User: The target is the medium/long-chain acyl-CoA thioesterase YigI: MKFEPKSDTYKKKVKESFERQEFMKLINAQLIDVRPGYCEIHVPYHSSLTQQHGFFHAGIISTIADNAAGYAGFSLMEENSSVLTVEFKINLMAPGDGELLIGKSNVLKNGRTLTICTSEVFISKNGVEKLCAAAQLTLIELKNSSDQK

The starting antibody Fv, numbered sequentially along each chain: VH: EVQLVESGPALVKPTQTLTLTCSFSGFSLSKGRTYVSWIRQPPGKALEWLALISTTEEEDYITYSSSLKTRLTISKDTSKSQVVLTMTNMDPVDTATYYCARDGDKKYNPLRYFDLWGRGTLVTVSS VL: QPVLTQPPSASGTPGQRVTISCSGSSSIIGGFILSWYQQVPGTAPKLLIYGNQFRPSGVPDRFSGSKSATSASLAISGLQSEDEADYYCAAFRYTIDPVVVFGGGTKLTVL

Modelled complex:
């Protein structure tokens, strides 16, 4: 299903919101692509982001699943709105063993109040991408509560 | 098998417009997150990034060096496997070797870096 | 206007370890992905380090990269005469608005 953005500047608002997040800088996250109802975020490997076996920590995997979904939903919301995650569930299906985490999120349903998204997280190693996590998320739009304060 | 080749004039007069062509084989700009950049290097000086084009069938992303953006135009012709850079109002200080370079081909690695460089083409700007 | 700063030169004797720095603002270093290139005079640059710290196939393990919030470093251990070259860091951010920045380069002399 194709979605329509509410303005031609939807990419700019997402980019600026992402750049305001100090945590995204801390983990070296990269905002790769934003389309109406879609977002893709990458995180390059660093040992500071690993769990005890040297794989990406589940927290990092979950963070990019959540952020990609938040921005996929945000891309369809009004300019003077902000977005919050209400809940999500993630299944960690394979180790985050690789050079790059790739989070991809799509809006499933853009309702009046709630937005439902799916996220898939891939691990890339030696040019091969492997699915390592899948999530479903519920977002809420806070109208008249601009993301920029 | 995967190659980039720069072509264009070796000599350009001041005020003229430079047009450079990067011809490539073994990969496609019409798919994925491949980027092609132009980079120049004046004799004995540092590398300077000029412009970048990325392409999918749906969207193109284009960025120019902020100091040179008013003089630069980058475009693609996917049917000819080419990326073209145009630089207006050439000056002797623009004398440099001009490289094209690839970044982000999924065949090699989804991480972004310049994994493939052309041999470069020397452009001399003099009267 | 993003700027990456490298020392203009570095030197060492064979067998020594040399470190070349690449520094910039926290928004550039922290927000970008770093790569390093070796350029032998008269040739095109070649990739040494990508993704802040990874070596491509064929690059000796005596080359290593690291990154902190405001700087990145290239280290060359067991220095050899063929390591004499120019070295460039590059910071790459590709988003919906991609940007690339090169450092000023470091000429490495092997004494």
């Amino acid at each position: 299903m194709k979605f329509e953005p509410k303005s031609d500047t939807y990419k700019k608002k997402v980019k600026e919101s992402f750049e305001r997040q100090e945590f995204m800088k801390l983990i070296n996250a990269q905002l790769i692509d934003v389309r109406p109802g879609y977002c893709e975020i990458h995180v390059p490997y660093h040992s500071s982001l690993t769990q005890q076996h040297g794989f990406f920590h589940a927290g990092i995997i979950s963070t990019i699943a959540d952020n990609a979904a938040g921005y996929a939903g945000f891309s369809l919301m009004e300019e003077n709105s902000s977005v919050l995650t209400v809940e999500f569930k993630i299944n960690l299906m394979a180790p985050g063993d690789g050079e790059l985490l790739i989070g991809k999120s799509n809006v499933l349903k853009n309702g009046r109040t709630l937005t439902i998204c799916t996220s898939e997280v891939f691990i890339s190693k030696n040019g091969v991408e492997k699915l390592c996590a899948a999530a479903q998320l519920t977002l809420i739009e806070l109208k008249n509560s601009s993301d920029q304060k | 098998e995967v190659q980039l080749v720069e072509s264009g004039p070796a000599l350009v007069k001041p005020t003229q417009t430079l047009t450079l062509t990067c011809s490539f084989s073994g990969f496609s700009l019409s798919k994925g997150r491949t980027y092609v950049s132009w980079i120049r290097q004046p004799p004995g000086k540092a590398l300077e990034w000029l412009a970048l084009i990325s392409t999918t069938e749906e969207e193109d992303y284009i960025t120019y060096s902020s100091s040179l953006k008013t003089r630069l135009t980058i475009s693609k012709d996917t049917s000819k496997s080419q990326v073209v850079l145009t630089m207006t109002n050439m000056d002797p200080v623009d004398t440099a070797t001009y490289y094209c370079a690839r970044d982000g081909d999924k065949k090699y690695n989804p991480l972004r870096y310049f994994d493939l460089w052309g041999r470069g083409t020397l452009v001399t700007v003099s009267s | 206007q993003p700027v990456l700063t490298q020392p203009p030169s570095a030197s060492g004797t064979p067998g020594q370890r040399v470190t070349i720095s690449c520094s910039g603002s926290s928004s550039i270093i922290g927000g970008f992905i770093l790569s390093w290139y070796q350029q032998v005079p008269g040739t095109a640059p070649k990739l040494l380090i990508y993704g802040n710290q990874f070596r491509p196939s064929g690059v000796p393990d005596r080359f290593s990269g690291s990154k902190s919030a405001t700087s990145a470093s290239l280290a060359i251990s067991g220095l050899q005469s063929e390591d004499e070259a120019d070295y460039y860091c590059a910071a790459f951010r590709y988003t919906i608005d991609p940007v690339v920045v090169f450092g000023g380069g470091t000429k490495l002399t092997v004494l």

All structures and binding outcomes here are computed, not measured.

What happens to binding with light isoleucine 33 to methionine and light asparagine 52 to phenylalanine?

Reply: Predicted binding deteriorates sharply, so both are dropped. Light Ile33 rests against target Gln30 and Pro44, and light Asn52 hydrogen-bonds to target Asn28. Phenylalanine cannot make that bond, but the variant has no reliable pose to confirm a cause.

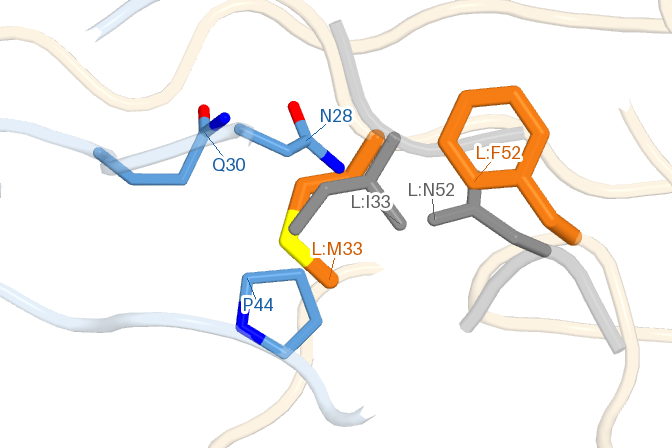
Light isoleucine 33 to methionine and asparagine 52 to phenylalanine near target Asn28, Gln30 and Pro44, with old side chains gray, new ones orange and target residues blue. These views use one predicted model apiece and draw its polar contacts as dashes; the discussion ignores those that don't recur across predictions.

User: True or false: light glycine 31 to arginine weakens binding.

Reply: False; predicted binding tightens, making this the working design. This CDR-L1 position keeps its backbone bond to target Gln30. The new side chain bonds to target Glu19's backbone and lies along target Lys25, apparently outweighing the like-charge repulsion.

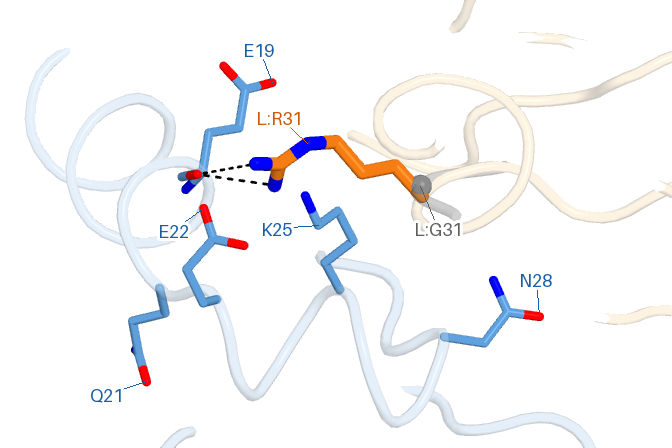
Light glycine 31 to arginine near target Glu19 and Lys25.

User: Do heavy asparagine 109 to serine and light isoleucine 96 to leucine lose or gain affinity?

Reply: They gain predicted affinity, and both stay. Light Leu96 trades target Lys15 for Leu31 and Val34, plausibly better nonpolar partners. Heavy Ser109 loses asparagine's hydrogen bond to target Glu99, while light Tyr50 settles against that glutamate.

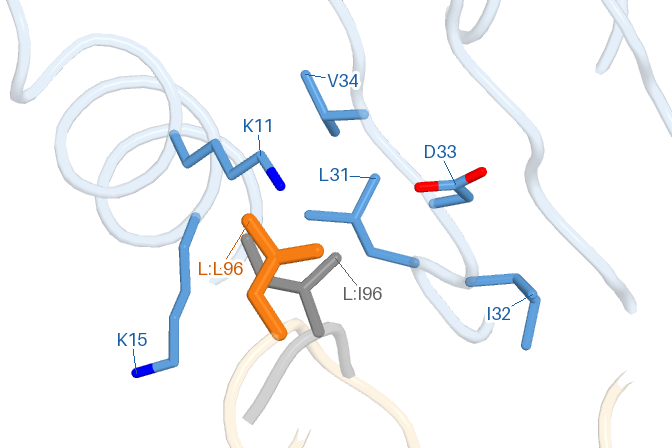
Light isoleucine 96 to leucine near target Lys15, Leu31 and Val34.

User: What happens with heavy serine 54 to arginine, heavy arginine 112 to asparagine and light glycine 30 to arginine?

Reply: Binding probably deteriorates, so the working design stands. Heavy Arg54 gains a bond to target Ile32's backbone, light Arg30 pairs with target Glu22, and heavy position 112 has no lasting contact either way. These contacts leave the loss unexplained.

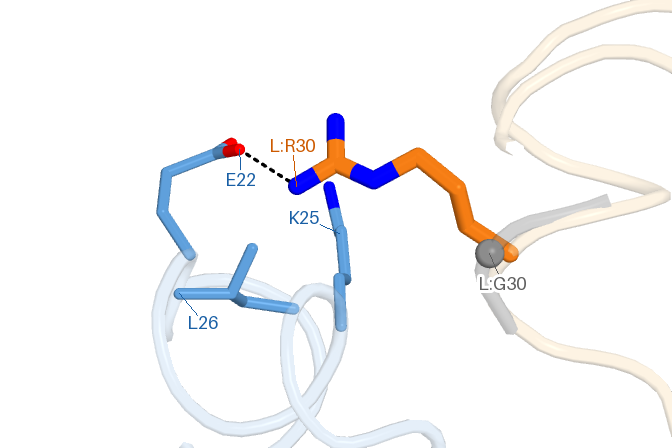
Light glycine 30 to arginine near target Glu22 and Lys25.

User: True or false: light glycine 30 to arginine, tyrosine 94 to arginine and leucine 96 to tryptophan weaken binding.

Reply: True; predicted binding is far weaker, and none stays. Light Gly30 and Tyr94 make backbone bonds to target Asn28 and Gln30, respectively. Tryptophan may overcrowd light Leu96's site, but the variant cannot be placed reliably.

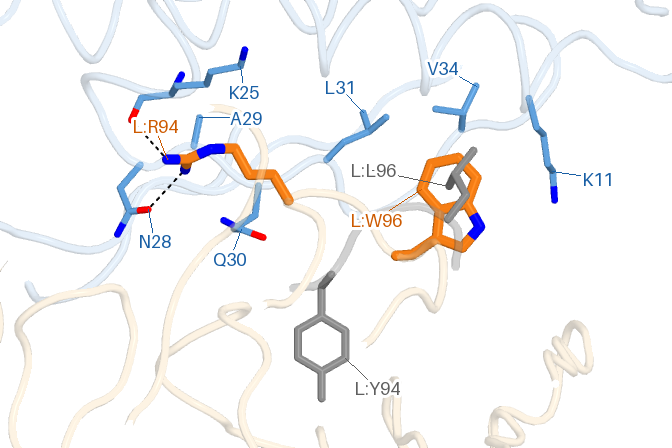
Light leucine 96 to tryptophan and tyrosine 94 to arginine near target Gln30, Leu31 and Val34.

User: Is affinity lost or gained with heavy arginine 33 to histidine, heavy proline 110 to glutamine and light tyrosine 50 to arginine?

Reply: Much predicted affinity is lost, so all are discarded. Heavy His33 forfeits the salt bridge to target Glu40, and heavy Gln110 replaces packing on target Leu100 and Ser124 with a bond to that serine. Light Arg50 pairs with target Glu99, seemingly too little compensation.

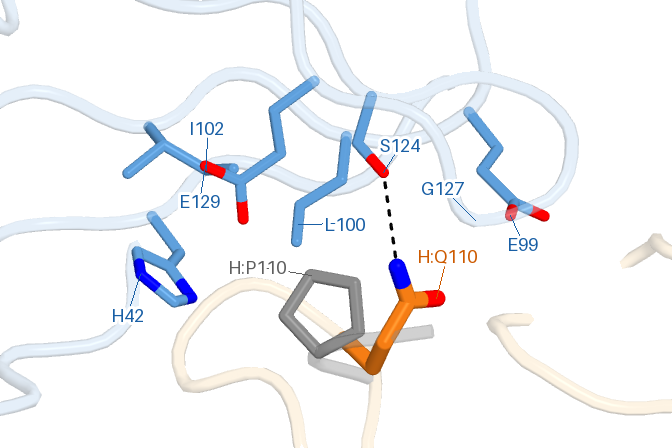
Heavy proline 110 to glutamine near target Leu100 and Ser124.

User: What about light phenylalanine 32 to glutamine and isoleucine 33 to glutamine?

Reply: Binding probably deteriorates severely, and neither stays. Light Phe32's backbone bonds to target Asn28, and light Ile33 covers target Pro44. Polar replacements may unsettle this loop, though no dependable pose emerges.

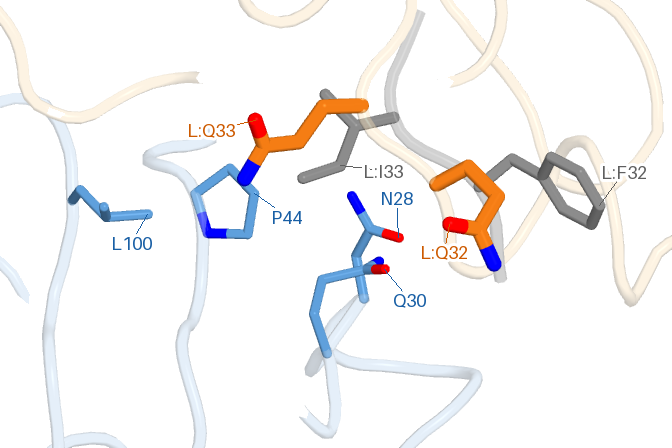
Light phenylalanine 32 and isoleucine 33, each to glutamine, near target Asn28, Gln30 and Pro44.

User: True or false: light phenylalanine 32 to tyrosine and asparagine 52 to glutamate weaken binding.

Reply: True; modelled binding is much weaker, so both are dropped. Target Asn28 loses its hydrogen bonds to both positions and to light Gly30 and Lys67, suggesting that this network anchors the light chain.

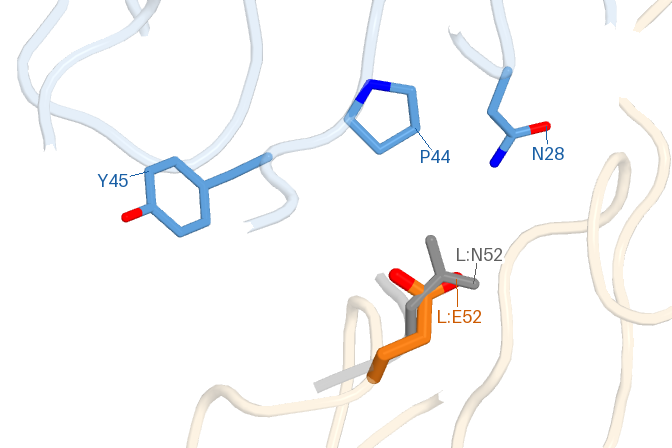
Light asparagine 52 to glutamate near target Asn28 and Tyr45.

User: Do light isoleucine 29 to phenylalanine, glycine 30 to proline and leucine 96 to isoleucine lose or gain affinity?

Reply: Neither, by prediction, so the working design stands. Light Pro30 keeps the backbone bond to target Asn28 and adds packing on target Lys25. Light Phe29 and Lys67 lose contact with that asparagine, and light Ile96 resumes its original contacts. These effects may cancel.

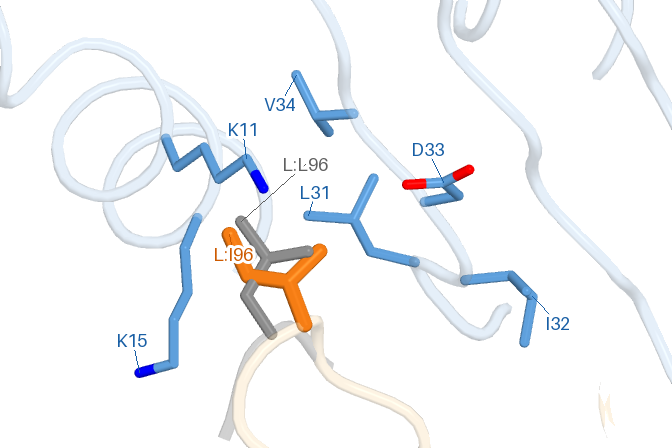
Light leucine 96 to isoleucine near target Lys15, Leu31 and Val34.

User: What happens with heavy tyrosine 108 to serine and aspartate 115 to glycine?

Reply: Binding probably improves, and both carry forward. Position 108 loses a backbone bond to target Gly127, and neither new residue makes steady contact. Heavy Leu111 gains target Glu99, heavy Pro110 leaves target Leu100, and light Arg31 bonds to target Asn28. Any benefit seems indirect, perhaps from CDR-H3 shifting.

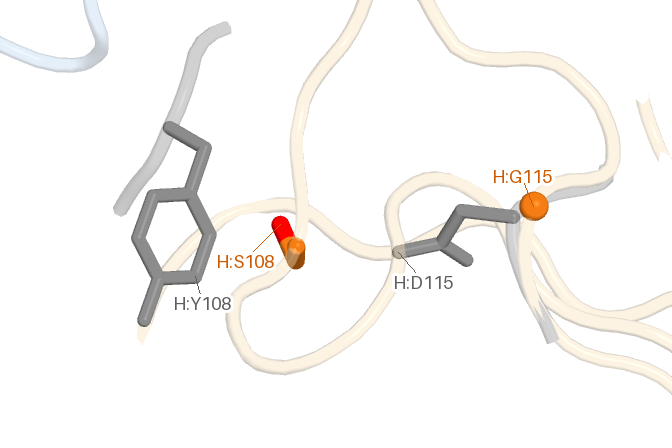
Heavy tyrosine 108 to serine and aspartate 115 to glycine, with the old binder overlaid on the new pose and no target residue close enough to draw.

User: True or false: light glycine 30 to lysine, isoleucine 33 to asparagine and phenylalanine 54 to tyrosine weaken binding.

Reply: True in the prediction, so none stays. Light positions 30 and 32 lose their backbone bonds to target Asn28, light Asn33 only grazes target Pro44, and light Tyr54 leaves target Tyr45. The light chain's fit appears to loosen.

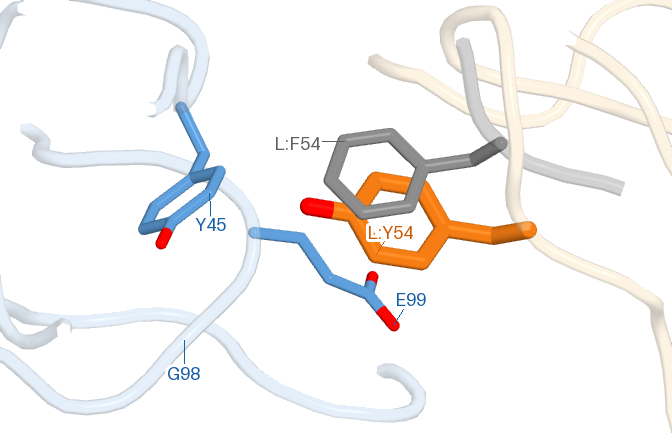
Light phenylalanine 54 to tyrosine near target Tyr45 and Glu99.

User: Is affinity lost or gained with heavy arginine 33 to tyrosine and leucine 111 to valine?

Reply: Predicted affinity is lost, and both are discarded. Heavy Tyr33 still touches target Ile32 but cannot replace the salt bridges to target Asp33 and Glu40. The shorter heavy Val111 keeps target Leu100 but misses Glu99.

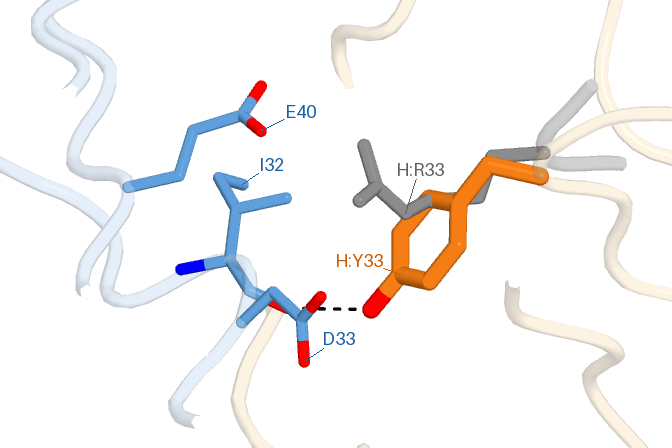
Heavy arginine 33 to tyrosine near target Ile32, Asp33 and Glu40.

User: What happens with heavy serine 54 to arginine, heavy lysine 107 to aspartate and light glycine 30 to leucine?

Reply: Binding probably improves, and all join the working design. Heavy Arg54 again bonds to target Ile32's backbone, now also pairing with target Asp33. Light Leu30 rests on target Lys25 and keeps its backbone bond, while heavy Asp107 only brushes target Asn126 and Gly127. Heavy Arg54 also featured in a losing trial, so credit remains uncertain.

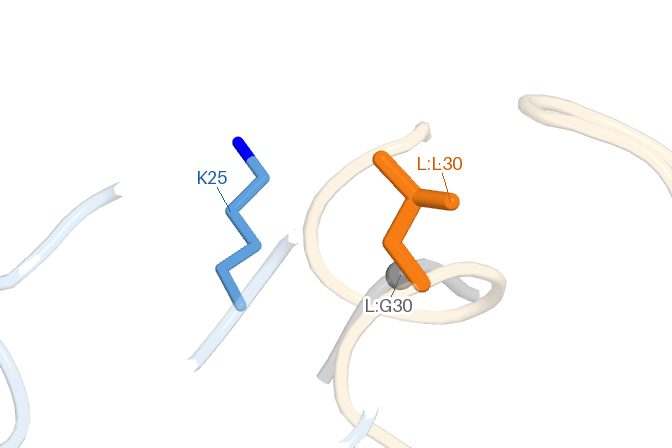
Light glycine 30 to leucine beside target Lys25.

User: True or false: heavy leucine 111 to threonine, light tyrosine 50 to aspartate and light phenylalanine 54 to serine weaken binding.

Reply: True; predicted binding weakens, and none stays. Heavy Thr111 loses target Pro44 and Glu99, light Ser54 loses target Tyr45, and light Asp50 loses target Glu99, which it may repel. Smaller polar residues seem to underfill this surface.

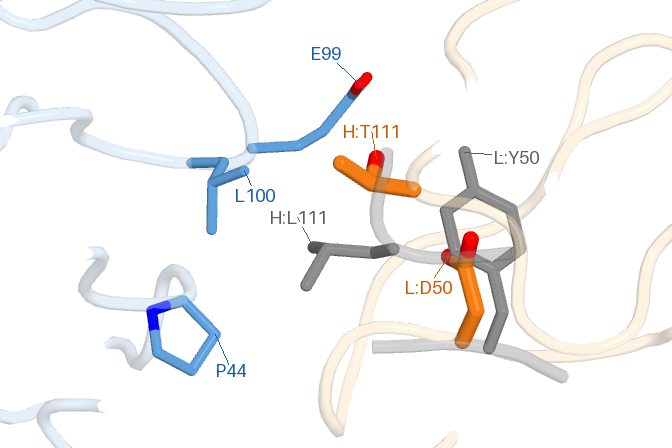
Heavy leucine 111 to threonine and light tyrosine 50 to aspartate near target Pro44, Glu99 and Leu100.

User: Which design is best overall, and what does this target want?

Reply: The working design, predicted to bind far better than the start: VH: EVQLVESGPALVKPTQTLTLTCSFSGFSLSKGRTYVSWIRQPPGKALEWLALIRTTEEEDYITYSSSLKTRLTISKDTSKSQVVLTMTNMDPVDTATYYCARDGDKDSSPLRYFGLWGRGTLVTVSS VL: QPVLTQPPSASGTPGQRVTISCSGSSSIILRFILSWYQQVPGTAPKLLIYGNQFRPSGVPDRFSGSKSATSASLAISGLQSEDEADYYCAAFRYTLDPVVVFGGGTKLTVL

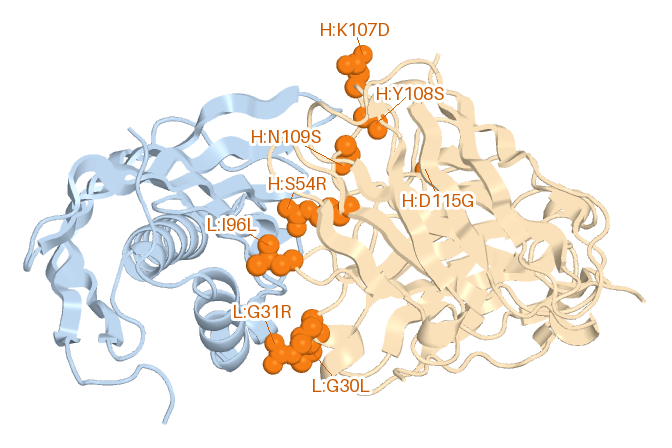
The final complex, target pale blue and binder pale orange, with side chains that differ from the start as orange spheres.

Since most edits come in groups, only light Arg31 earns individual credit. The predictions favor keeping it, along with hydrogen bonds to target Asn28 from the CDR-L1 backbone and light Asn52 and Lys67.

They favor arginines at heavy 33 and 54 facing target Glu40 and Asp33, and retain heavy Glu58 and Glu59 opposite target Arg35 and Lys11. Nonpolar or aromatic side chains suit the rest: light Leu30 on target Lys25, light Leu96 by target Val34, and light Ile33, Tyr50 and Phe54 with heavy Pro110 and Leu111 across target Pro44, Tyr45, Glu99 and Leu100.

They disfavor combinations that put positive charge at light 30, replace light Ile33, Asn52 or heavy Arg33, or shrink heavy Leu111.